# Editing an antibody against ribosomal protein bS6

The target was small ribosomal subunit protein bS6 from a Deltaproteobacteria bacterium.

Target sequence: MQQYETLFVLHPEVPEAHVREIIERAKKLLEGMGAQVGQVHEWGLRDLAYPIQKLRRGNYVVIEYAATGEAVRELERTLRIADEVLRYISVRAAEVTRKVRPSRRKPVRPAAVADAPATVE

Starting antibody Fv, numbered sequentially along each chain: VH: EVKLVESGGGLVQPGGSLRLACATSGFNFENRRMSWVRQPPGKALEWLGFIRANWKGGTTEYSASVKGRFTISRDNSQSSLYLQMNTLRAEDSATYYCARGGKWFYHYFAYWGQGTLVTVSA VL: DIVMTQSPSSLAVSAGEKVTMNCKSSQSLYFLGYQSNQLAWYQQKPGQSPKLLIYWASKRASGVPDRFTGSGSGTDFALTISSVQAEDLAVYYCKQDYFGSTFGGGTKLEIK

The two are predicted to dock like this:
């Protein structure tokens, strides 16, 4: 079990009810695989670091959770397949067995996610 | 109102080529995955492939039956979907439909065009 | 590739009767990411384009009458029409959307 944060960016035209549906499905997936879901941050519409065609904004969500690597891979597979997900990135927190790791003040910011590679497809 | 209108069907000889178009209106075309489906006369529906929205890379997926011979493309400025069919065979004779998914960007086909008939014969 | 098998290939019933037709996939269609079965049912009346009836195995599409019910999970699915009407004369197709898409061979429904 390792601590993870997954940030994903949704198309700005995705209705708010569907954004919540996507979040709940992600949480259910993780929990069904034995993950412990922590905070979910809905950052809302924000500028993309790099525009995608005519899109200059995206709807940002961050999920904090403790999970196996397998659970992270399944979440990322789901986000990759979803047409409404523009970008995603998962980062692993410092190892649980060490005390010297820097604490995170806030979730990963859009710049890293905005460069999502072609392989996201 | 969502509308999908196929065109470009007709008679073509084996080994020939044909380009189909699907004109769309009533939705933001560039935001949607689009699919092609065909139906030989008196036979079952057959999915051919799809093209993703540009923000997902504009990539395509094809059924094994047409991969390498057919190319799906889109022109977002014209809200139009295309199917380029090369090396046509008699078994490619069918009515060709374009289709779009349902609400919330789901992939089941909620909207269909009327179809355009392609006949491949000597 | 995922194979979709529909049965029966055709059937004929009287108006008002209950009809059940089946669809079987070569592998489970349950998608963990959506916690749903990626199976849809389409109706195609003579000379018309297909029309969506059921999505995610059991969800009725907008405007579809209550007499149409989808059921099943995993590899085994069914479409039930509780009281067949004359306008239900059609071929019914199931389609998987788990990996690419694949239609079944269809079930032709005739009204006596």
């Amino acid at each position: 079990m390792q601590q993870y944060e997954t940030l994903f960016v949704l198309h700005p035209e995705v209705p708010e009810a569907h954004v919540r549906e996507i979040i709940e499905r992600a949480k259910k997936l993780l929990e069904g695989m034995g993950a412990q879901v922590g905070q979910v941050h809905e950052w809302g519409l924000r500028d993309l670091a790099y525009p995608i065609q005519k899109l200059r904004r995206g709807n940002y969500v961050v999920i904090e959770y403790a999970a196996t690597g397998e659970a992270v891979r399944e979440l990322e597979r789901t986000l990759r397949i979803a047409d409404e997900v523009l970008r995603y990135i998962s980062v692993r927190a410092a190892e649980v067995t060490r005390k010297v790791r820097p604490s995170r003040r806030k979730p990963v910011r859009p710049a890293a996610v905005a460069d999502a590679p072609a392989t996201v497809e | 109102e969502v509308k999908l209108v196929e065109s470009g069907g007709g008679l073509v000889q084996p080994g020939g080529s044909l380009r189909l178009a699907c004109a769309t209106s009533g939705f933001n075309f560039e935001n949607r995955r689009m699919s092609w489906v065909r139906q030989p006369p008196g036979k079952a529906l057959e999915w051919l492939g799809f093209i993703r929205a540009n923000w997902k890379g504009g990539t395509t997926e094809y059924s094994a039956s047409v991969k390498g011979r057919f190319t799906i493309s889109r022109d977002n400025s014209q809200s139009s979907l295309y199917l380029q069919m090369n090396t046509l065979r008699a078994e490619d004779s069918a009515t060709y439909y374009c289709a779009r998914g349902g609400k919330w960007f789901y992939h089941y086909f909620a909207y269909w065009g009327q179809g355009t008939l392609v006949t491949v014969s000597a | 590739d995922i194979v979709m098998t529909q049965s029966p290939s055709s059937l004929a019933v009287s108006a008002g009767e209950k009809v059940t037709m089946n669809c079987k996939s070569s592998q489970s269609l349950y998608f963990l990411g959506y916690q749903s079965n990626q199976l849809a049912w389409y109706q195609q009346k003579p000379g018309q384009s297909p029309k969506l009836l059921i999505y995610w195995a059991s969800k009725r599409a907008s405007g579809v009458p209550d007499r149409f019910t989808g059921s099943g999970s995993g590899t085994d699915f069914a479409l039930t029409i509780s009281s067949v009407q004359a306008e239900d004369l059609a071929v019914y197709y199931c389609k998987q959307d788990y990996f690419g898409s694949t239609f079944g061979g269809g079930t032709k429904l005739e009204i006596k």

Binding was never measured; every structure and outcome here is a computed prediction.

## Round 1

The variant carrying heavy N28Q/Y106E and light G33T was predicted to bind far less tightly than the starting design, which remained the template for further edits.

Heavy N28 had hydrogen-bonded to target E13, while heavy Y106 lay against target H18 and bonded to E21. Light G33 only grazed target R25, L29 and T78. The variant had no reliable pose, but a glutamate near target E21 may have been repelled.

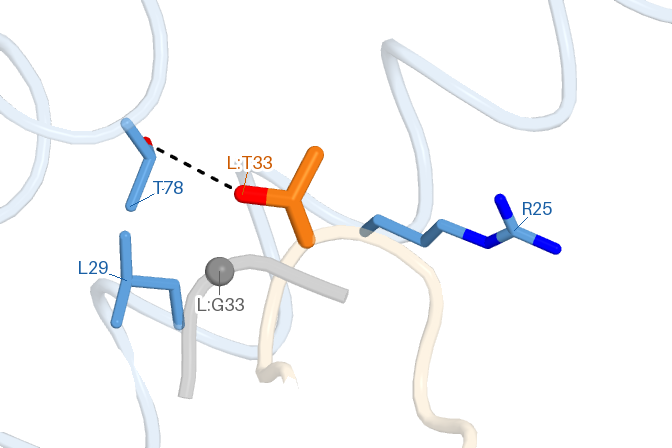
Light G33T near target R25, L29 and T78, with the old side chain in gray, the new in orange and target residues in blue. Each close-up shows one of several predicted models, with close polar atoms joined by dashes; the text follows the consensus of the predictions, so the two can differ.

## Round 2

Introducing heavy W55V with light L32F/Y34D sharply lowered predicted binding.

Heavy W55 had rested against target H11, L55 and L86 and hydrogen-bonded to the D83 backbone. Light Y34 made a backbone hydrogen bond to target R25, and light L32 skimmed target L29 and E74. The new contacts were uncertain, though valine probably could not fill the space left by tryptophan, and its side chain cannot donate a hydrogen bond.

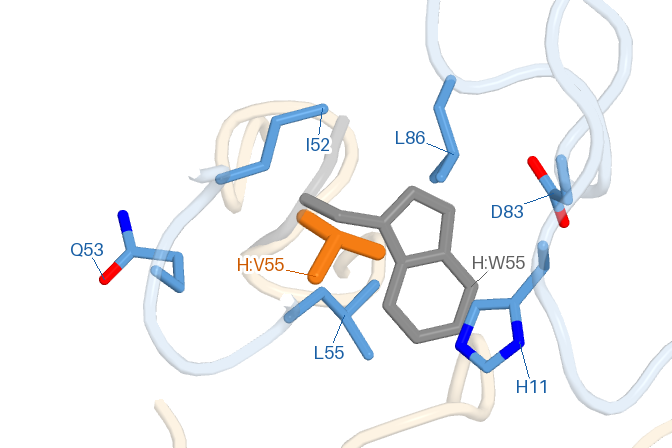
Heavy W55V among target H11, L55, D83 and L86.

## Round 3

With light G33E/Q35D, modelled binding was weaker than the template's.

Light Q35 had hydrogen-bonded to the backbone of target R25 and leaned on K28, with light G33 at the fringe of the same helix. Acids might seem natural partners for these basic residues, yet no convincing complex emerged. Aspartate may have been a poor substitute because it is shorter than glutamine and lacks its amide donor.

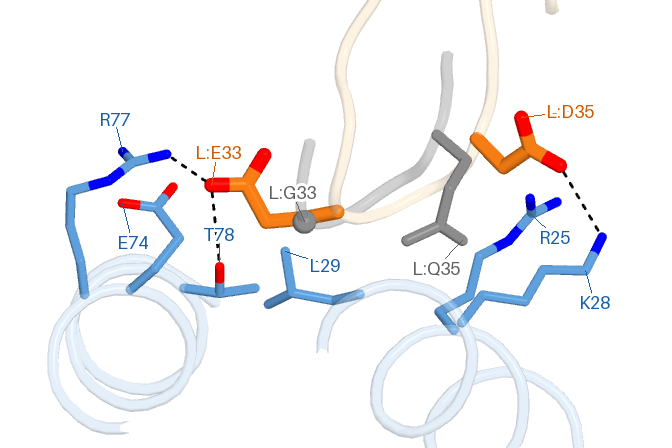
Light G33E/Q35D near target R25, K28, L29 and E74.

## Round 4

The heavy N28E/W55Q, light Q35D variant was expected to bind much less tightly than the template.

It gave up heavy N28's amide at target E13, heavy W55's rings at target H11, L55 and L86, and light Q35's amide at target R25. Its placement was unclear. Lost aromatic packing and a new acid beside target E13 are both plausible causes.

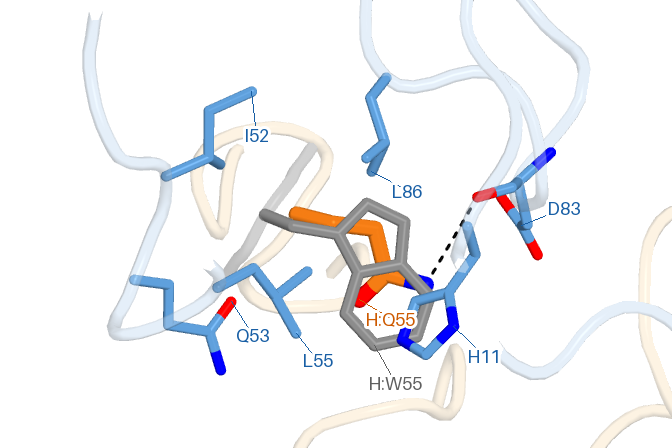
Heavy W55Q beside target H11, L55, D83 and L86.

## Round 5

Introducing heavy N28T/F105Y with light G33D caused a large drop in computed binding.

Heavy F105 had sat against target V14 and E84, where an added hydroxyl may not have fitted. However, there was no dependable pose to inspect, and the other edits again disturbed heavy N28, the partner of target E13, and light G33, where room may be scarce.

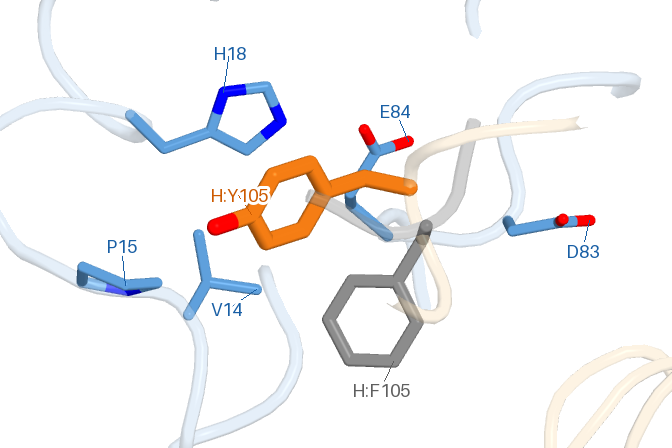
Heavy F105Y near target V14, H18 and E84.

## Round 6

For heavy R33V/Y106H with light F31I, predicted binding was far weaker than the template's.

Heavy R33 had formed a salt bridge with target D83, which valine cannot do. Heavy Y106 had contacted target H18 and E21, and light F31 covered target T78 and I81. The variant could not be placed with confidence; losing the charge pair is one likely contributor.

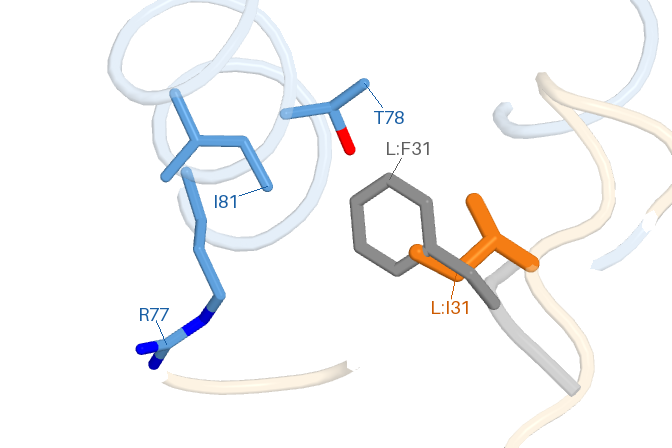
Light F31I beside target R77, T78 and I81.

## Round 7

The heavy R52Y/K56T/W104Q variant was predicted to hold the target far less tightly than the template.

Heavy K56 had hydrogen-bonded to the backbone of target R80, A82 and V85, where a helix ends and exposed carbonyls suit a positive charge. Heavy W104 lay on target P15 and H18, while heavy R52 only brushed target E121. No clear pose resulted, but short, neutral threonine seems unlikely to replace that lysine.

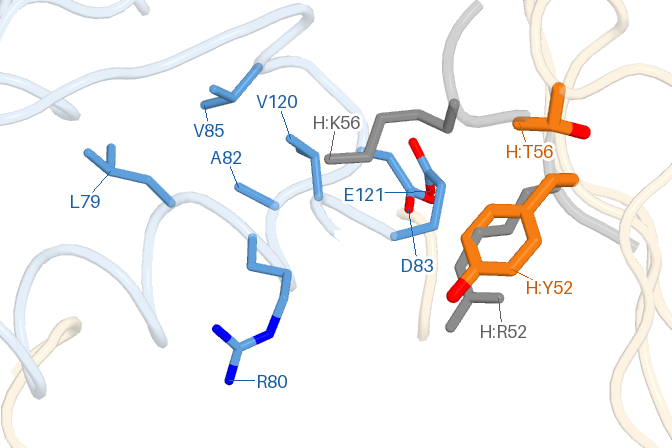
Heavy R52Y/K56T laid onto the earlier design's pose, near target R80, A82, V85 and E121.

## Round 8

Introducing heavy K56R/W104L greatly reduced modelled binding.

Arginine kept the positive charge that had faced the target's R80, A82 and V85 backbone, yet the pose was again uncertain. That site may prefer lysine's compact tip to a broad, flat group. Alternatively, leucine may have covered target P15 and H18 less well than heavy W104.

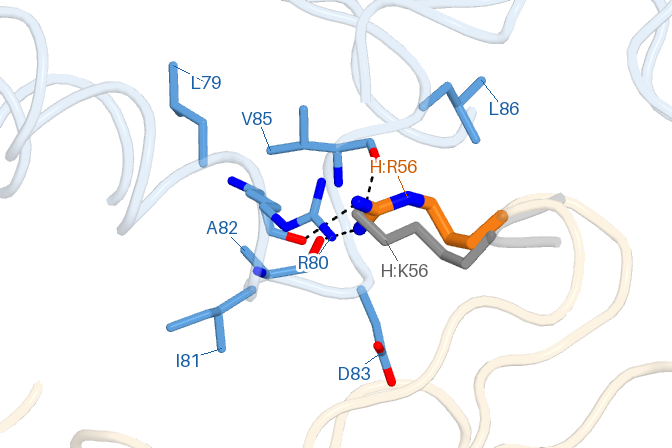
Heavy K56R near target R80, A82, D83 and V85.

## Round 9

With heavy H107K and light F99V, predicted binding was stronger, and this variant became the template.

Heavy H107 had touched and hydrogen-bonded to target D83. The lysine formed no salt bridge there and merely grazed target I81. Light position 99 had no stable target contact before or after. Meanwhile, target R25 gained a hydrogen bond from heavy Y106 and lost one with the light Y34 backbone. These contacts do not readily explain the gain.

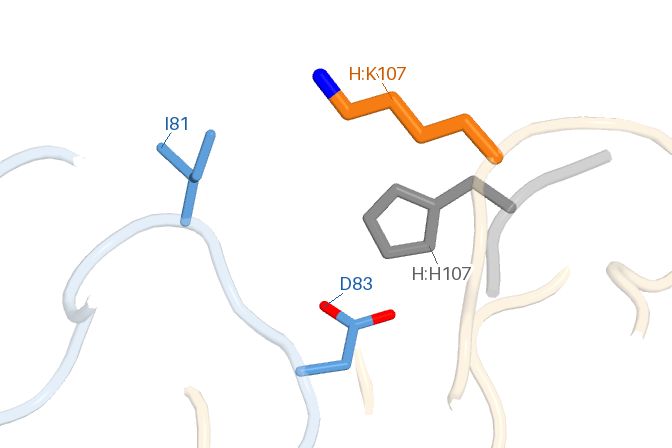
Heavy H107K beside target I81 and D83.

## Round 10

The heavy N31D/N54K variant was computed to bind far less tightly than the new template.

Heavy N31 had hydrogen-bonded to target H11 and E13, and heavy N54 rested on target Q53. Without a trustworthy pose, the explanation is tentative: each edit may have brought like charges together, the aspartate near target E13 and the lysine near target K54.

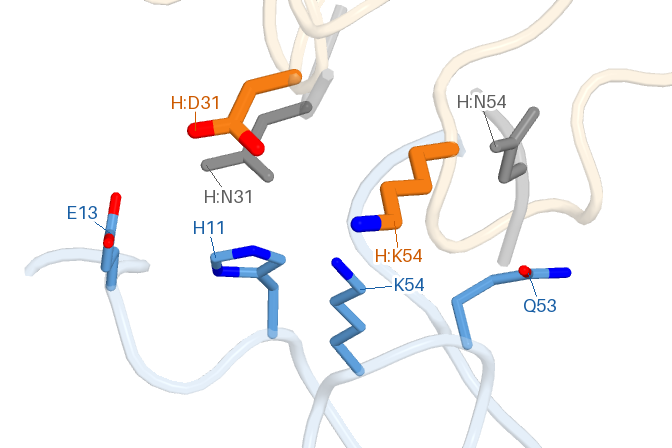
Heavy N31D/N54K with target H11, E13, Q53 and K54.

## Round 11

Introducing heavy N31M/Y106R with light G33V lowered predicted binding steeply.

Methionine removed the amide that had bonded to target H11 and E13. Heavy Y106 had been bonding to target E21 and R25, so an arginine there may have been repelled by the latter. Valine also added bulk at light G33. The complex was too uncertain to show where any of the new side chains went.

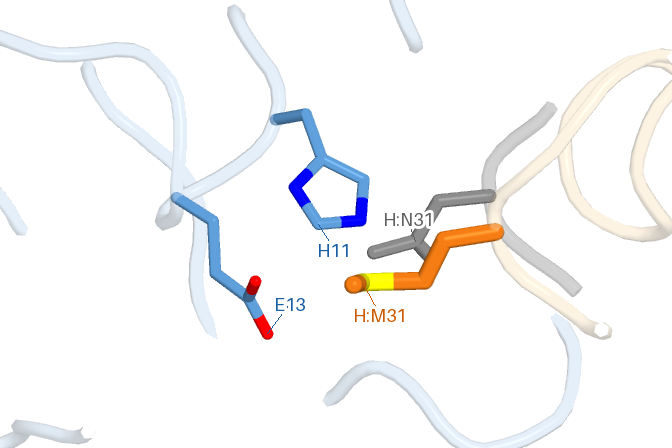
Heavy N31M beside target H11 and E13.

## Round 12

For heavy W55Y/Y106P with light G100L, modelled binding was stronger than the template's, and all three edits were carried forward.

Heavy Y55 kept tryptophan's contacts with target H11, L55 and L86 and its bond to the D83 backbone, while trading packing on I52 for D83. Unlike valine or glutamine, tyrosine offers both a ring and a donor, which may be what this site needs.

Heavy P106 settled against target D83, giving up tyrosine's bonds to E21 and R25. Light position 100 still had no lasting target contact. Elsewhere, heavy K103 gained a salt bridge to target E13 and heavy E30 met target K54, while heavy N31 lost its hydrogen bonds. No single edit can take the credit.

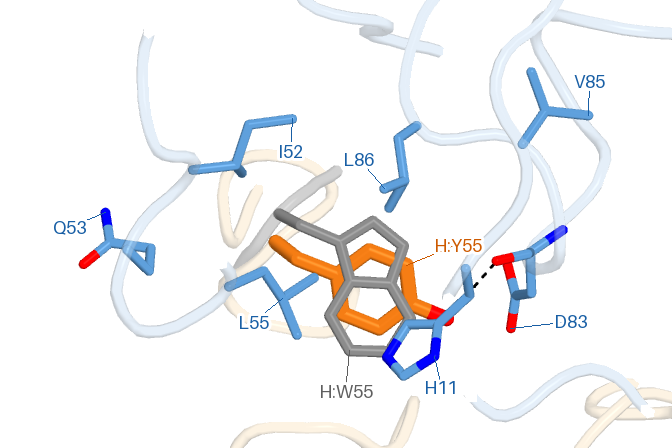
Heavy W55Y among target H11, I52, L55, D83 and L86.

## Round 13

The heavy R52Y/N54L, light Y34I variant was predicted to bind much less tightly than the template.

The pose shifted. Heavy Y52 lay against target D83, whereas the arginine had by now formed a salt bridge with target E121. Heavy L54 still touched target Q53 but lost the hydrogen bond to it. Light I34 stayed on target R25, adding a backbone hydrogen bond, but left T78. The lost interactions apparently outweighed the new ones.

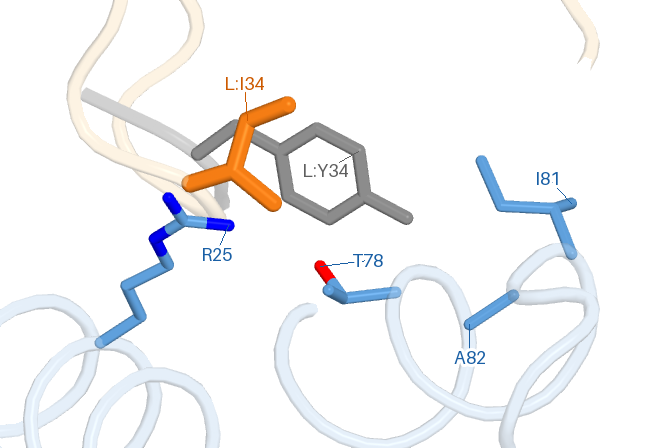
Light Y34I near target R25, T78 and I81.

## Round 14

Introducing heavy R52M/A53S/P106T cut computed binding by a wide margin.

Heavy M52 exchanged the salt bridge to target E121 for contact with I81, and heavy T106 lost proline's hold on target D83. Heavy position 53 remained without a steady partner. Although heavy N31 recovered its hydrogen bonds, heavy Y55 lost its bond to the target D83 backbone, suggesting a costly loosening around that residue.

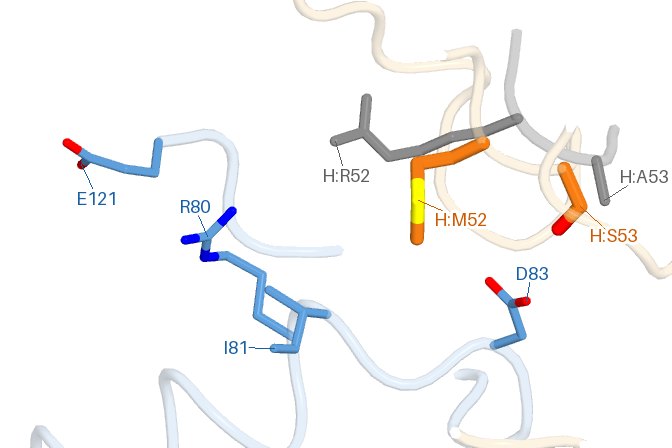
Heavy R52M/A53S near target I81, D83 and E121.

## Round 15

With heavy R32H/R52W/N54E, predicted binding was stronger, making this the new template.

Heavy W52 gave up the salt bridge to target E121 but spanned I81 and D83. Tyrosine and methionine had each covered only part of that surface, so the broader rings may have compensated better. Heavy E54 stayed against target Q53 without the hydrogen bond, and its charge perhaps suited nearby target K54. Heavy position 32 had no consistent target contact in either form.

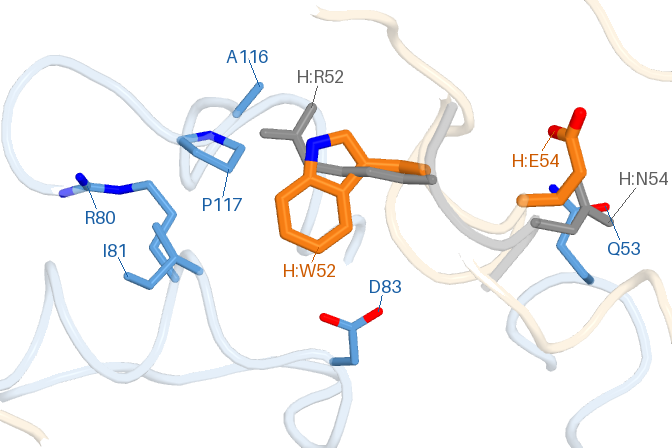
Heavy R52W/N54E near target Q53, I81 and D83, with the old binder laid onto the new pose.

## Round 16

The heavy W52V/K56F, light L32F variant was expected to bind far less tightly than the template.

Valine removed the rings covering target I81 and D83, and phenylalanine could not supply heavy K56's hydrogen bonds to the target backbone. Light L32 had by now nestled against target L29 and M33, where a larger group may not fit. No reliable pose was found, and any of these edits could have contributed.

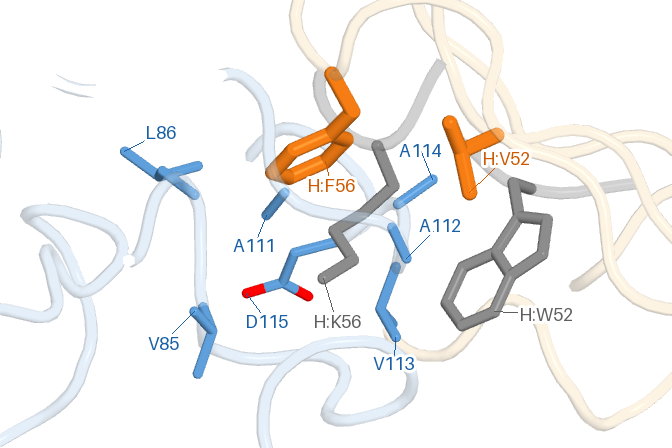
Heavy W52V/K56F with target V85, L86 and A111 through D115.

## Round 17

Introducing heavy G57W/K103Y left predicted binding about the same, so the template was kept.

Heavy Y103 replaced lysine's salt bridge to target E13 with a hydrogen bond, and the pose shifted. Heavy W57, like the glycine before it, found no steady contact. Target E13 may therefore accept a neutral donor as well as a charged partner.

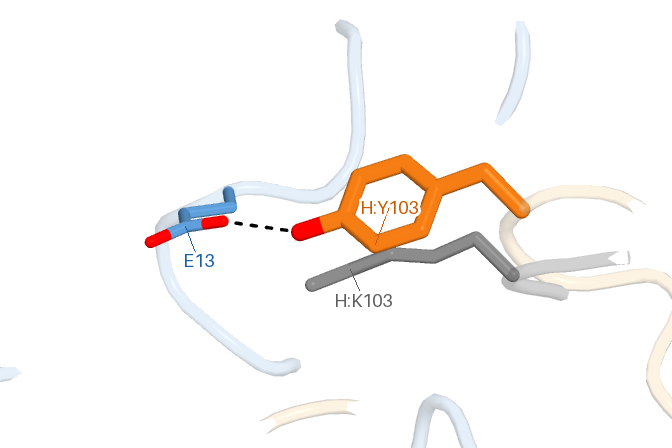
Heavy K103Y beside target E13.

## The resulting design

The best design came from round 15 and was predicted to bind far better than the start, with a confidently modelled interface. It carried heavy R32H/R52W/N54E/W55Y/Y106P/H107K and light F99V/G100L.

Final sequence: VH: EVKLVESGGGLVQPGGSLRLACATSGFNFENHRMSWVRQPPGKALEWLGFIWAEYKGGTTEYSASVKGRFTISRDNSQSSLYLQMNTLRAEDSATYYCARGGKWFPKYFAYWGQGTLVTVSA VL: DIVMTQSPSSLAVSAGEKVTMNCKSSQSLYFLGYQSNQLAWYQQKPGQSPKLLIYWASKRASGVPDRFTGSGSGTDFALTISSVQAEDLAVYYCKQDYVLSTFGGGTKLEIK

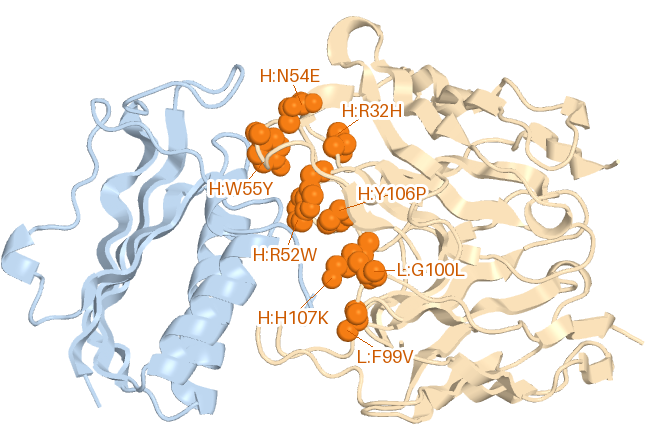
The final complex, with the target in pale blue, the binder in pale orange and side chains that differ from the start as orange spheres.

## What this target wants

Because edits always came in groups, preferences at individual positions are inferences. The predictions favor an interface built around target D83, with heavy R33 pairing with its charge, heavy P106 packed against it and a broad heavy W52 reaching across to target I81. They favor lysine at heavy 56 for the backbone of target R80, A82 and V85, and an aromatic donor at heavy 55 for target H11, L55, L86 and the D83 backbone.

Around that core, they favor a large aromatic at heavy 104 against target H11, V14 and H18, a donor at heavy 103 for target E13, and acids at heavy 30 and 54 near target K54 and Q53. On the target's helices, light F31 and L32 supply hydrophobic packing at I81, T78, L29 and M33, while light Y34 and Q35 offer a ring and an amide to target R25.

The predictions argue against replacing heavy K56, N28 or N31, shrinking the aromatics at heavy 52, 55 or 104 to non-aromatic side chains, enlarging light G33, or putting acids at light 33 to 35, however inviting the target's nearby positive charges look.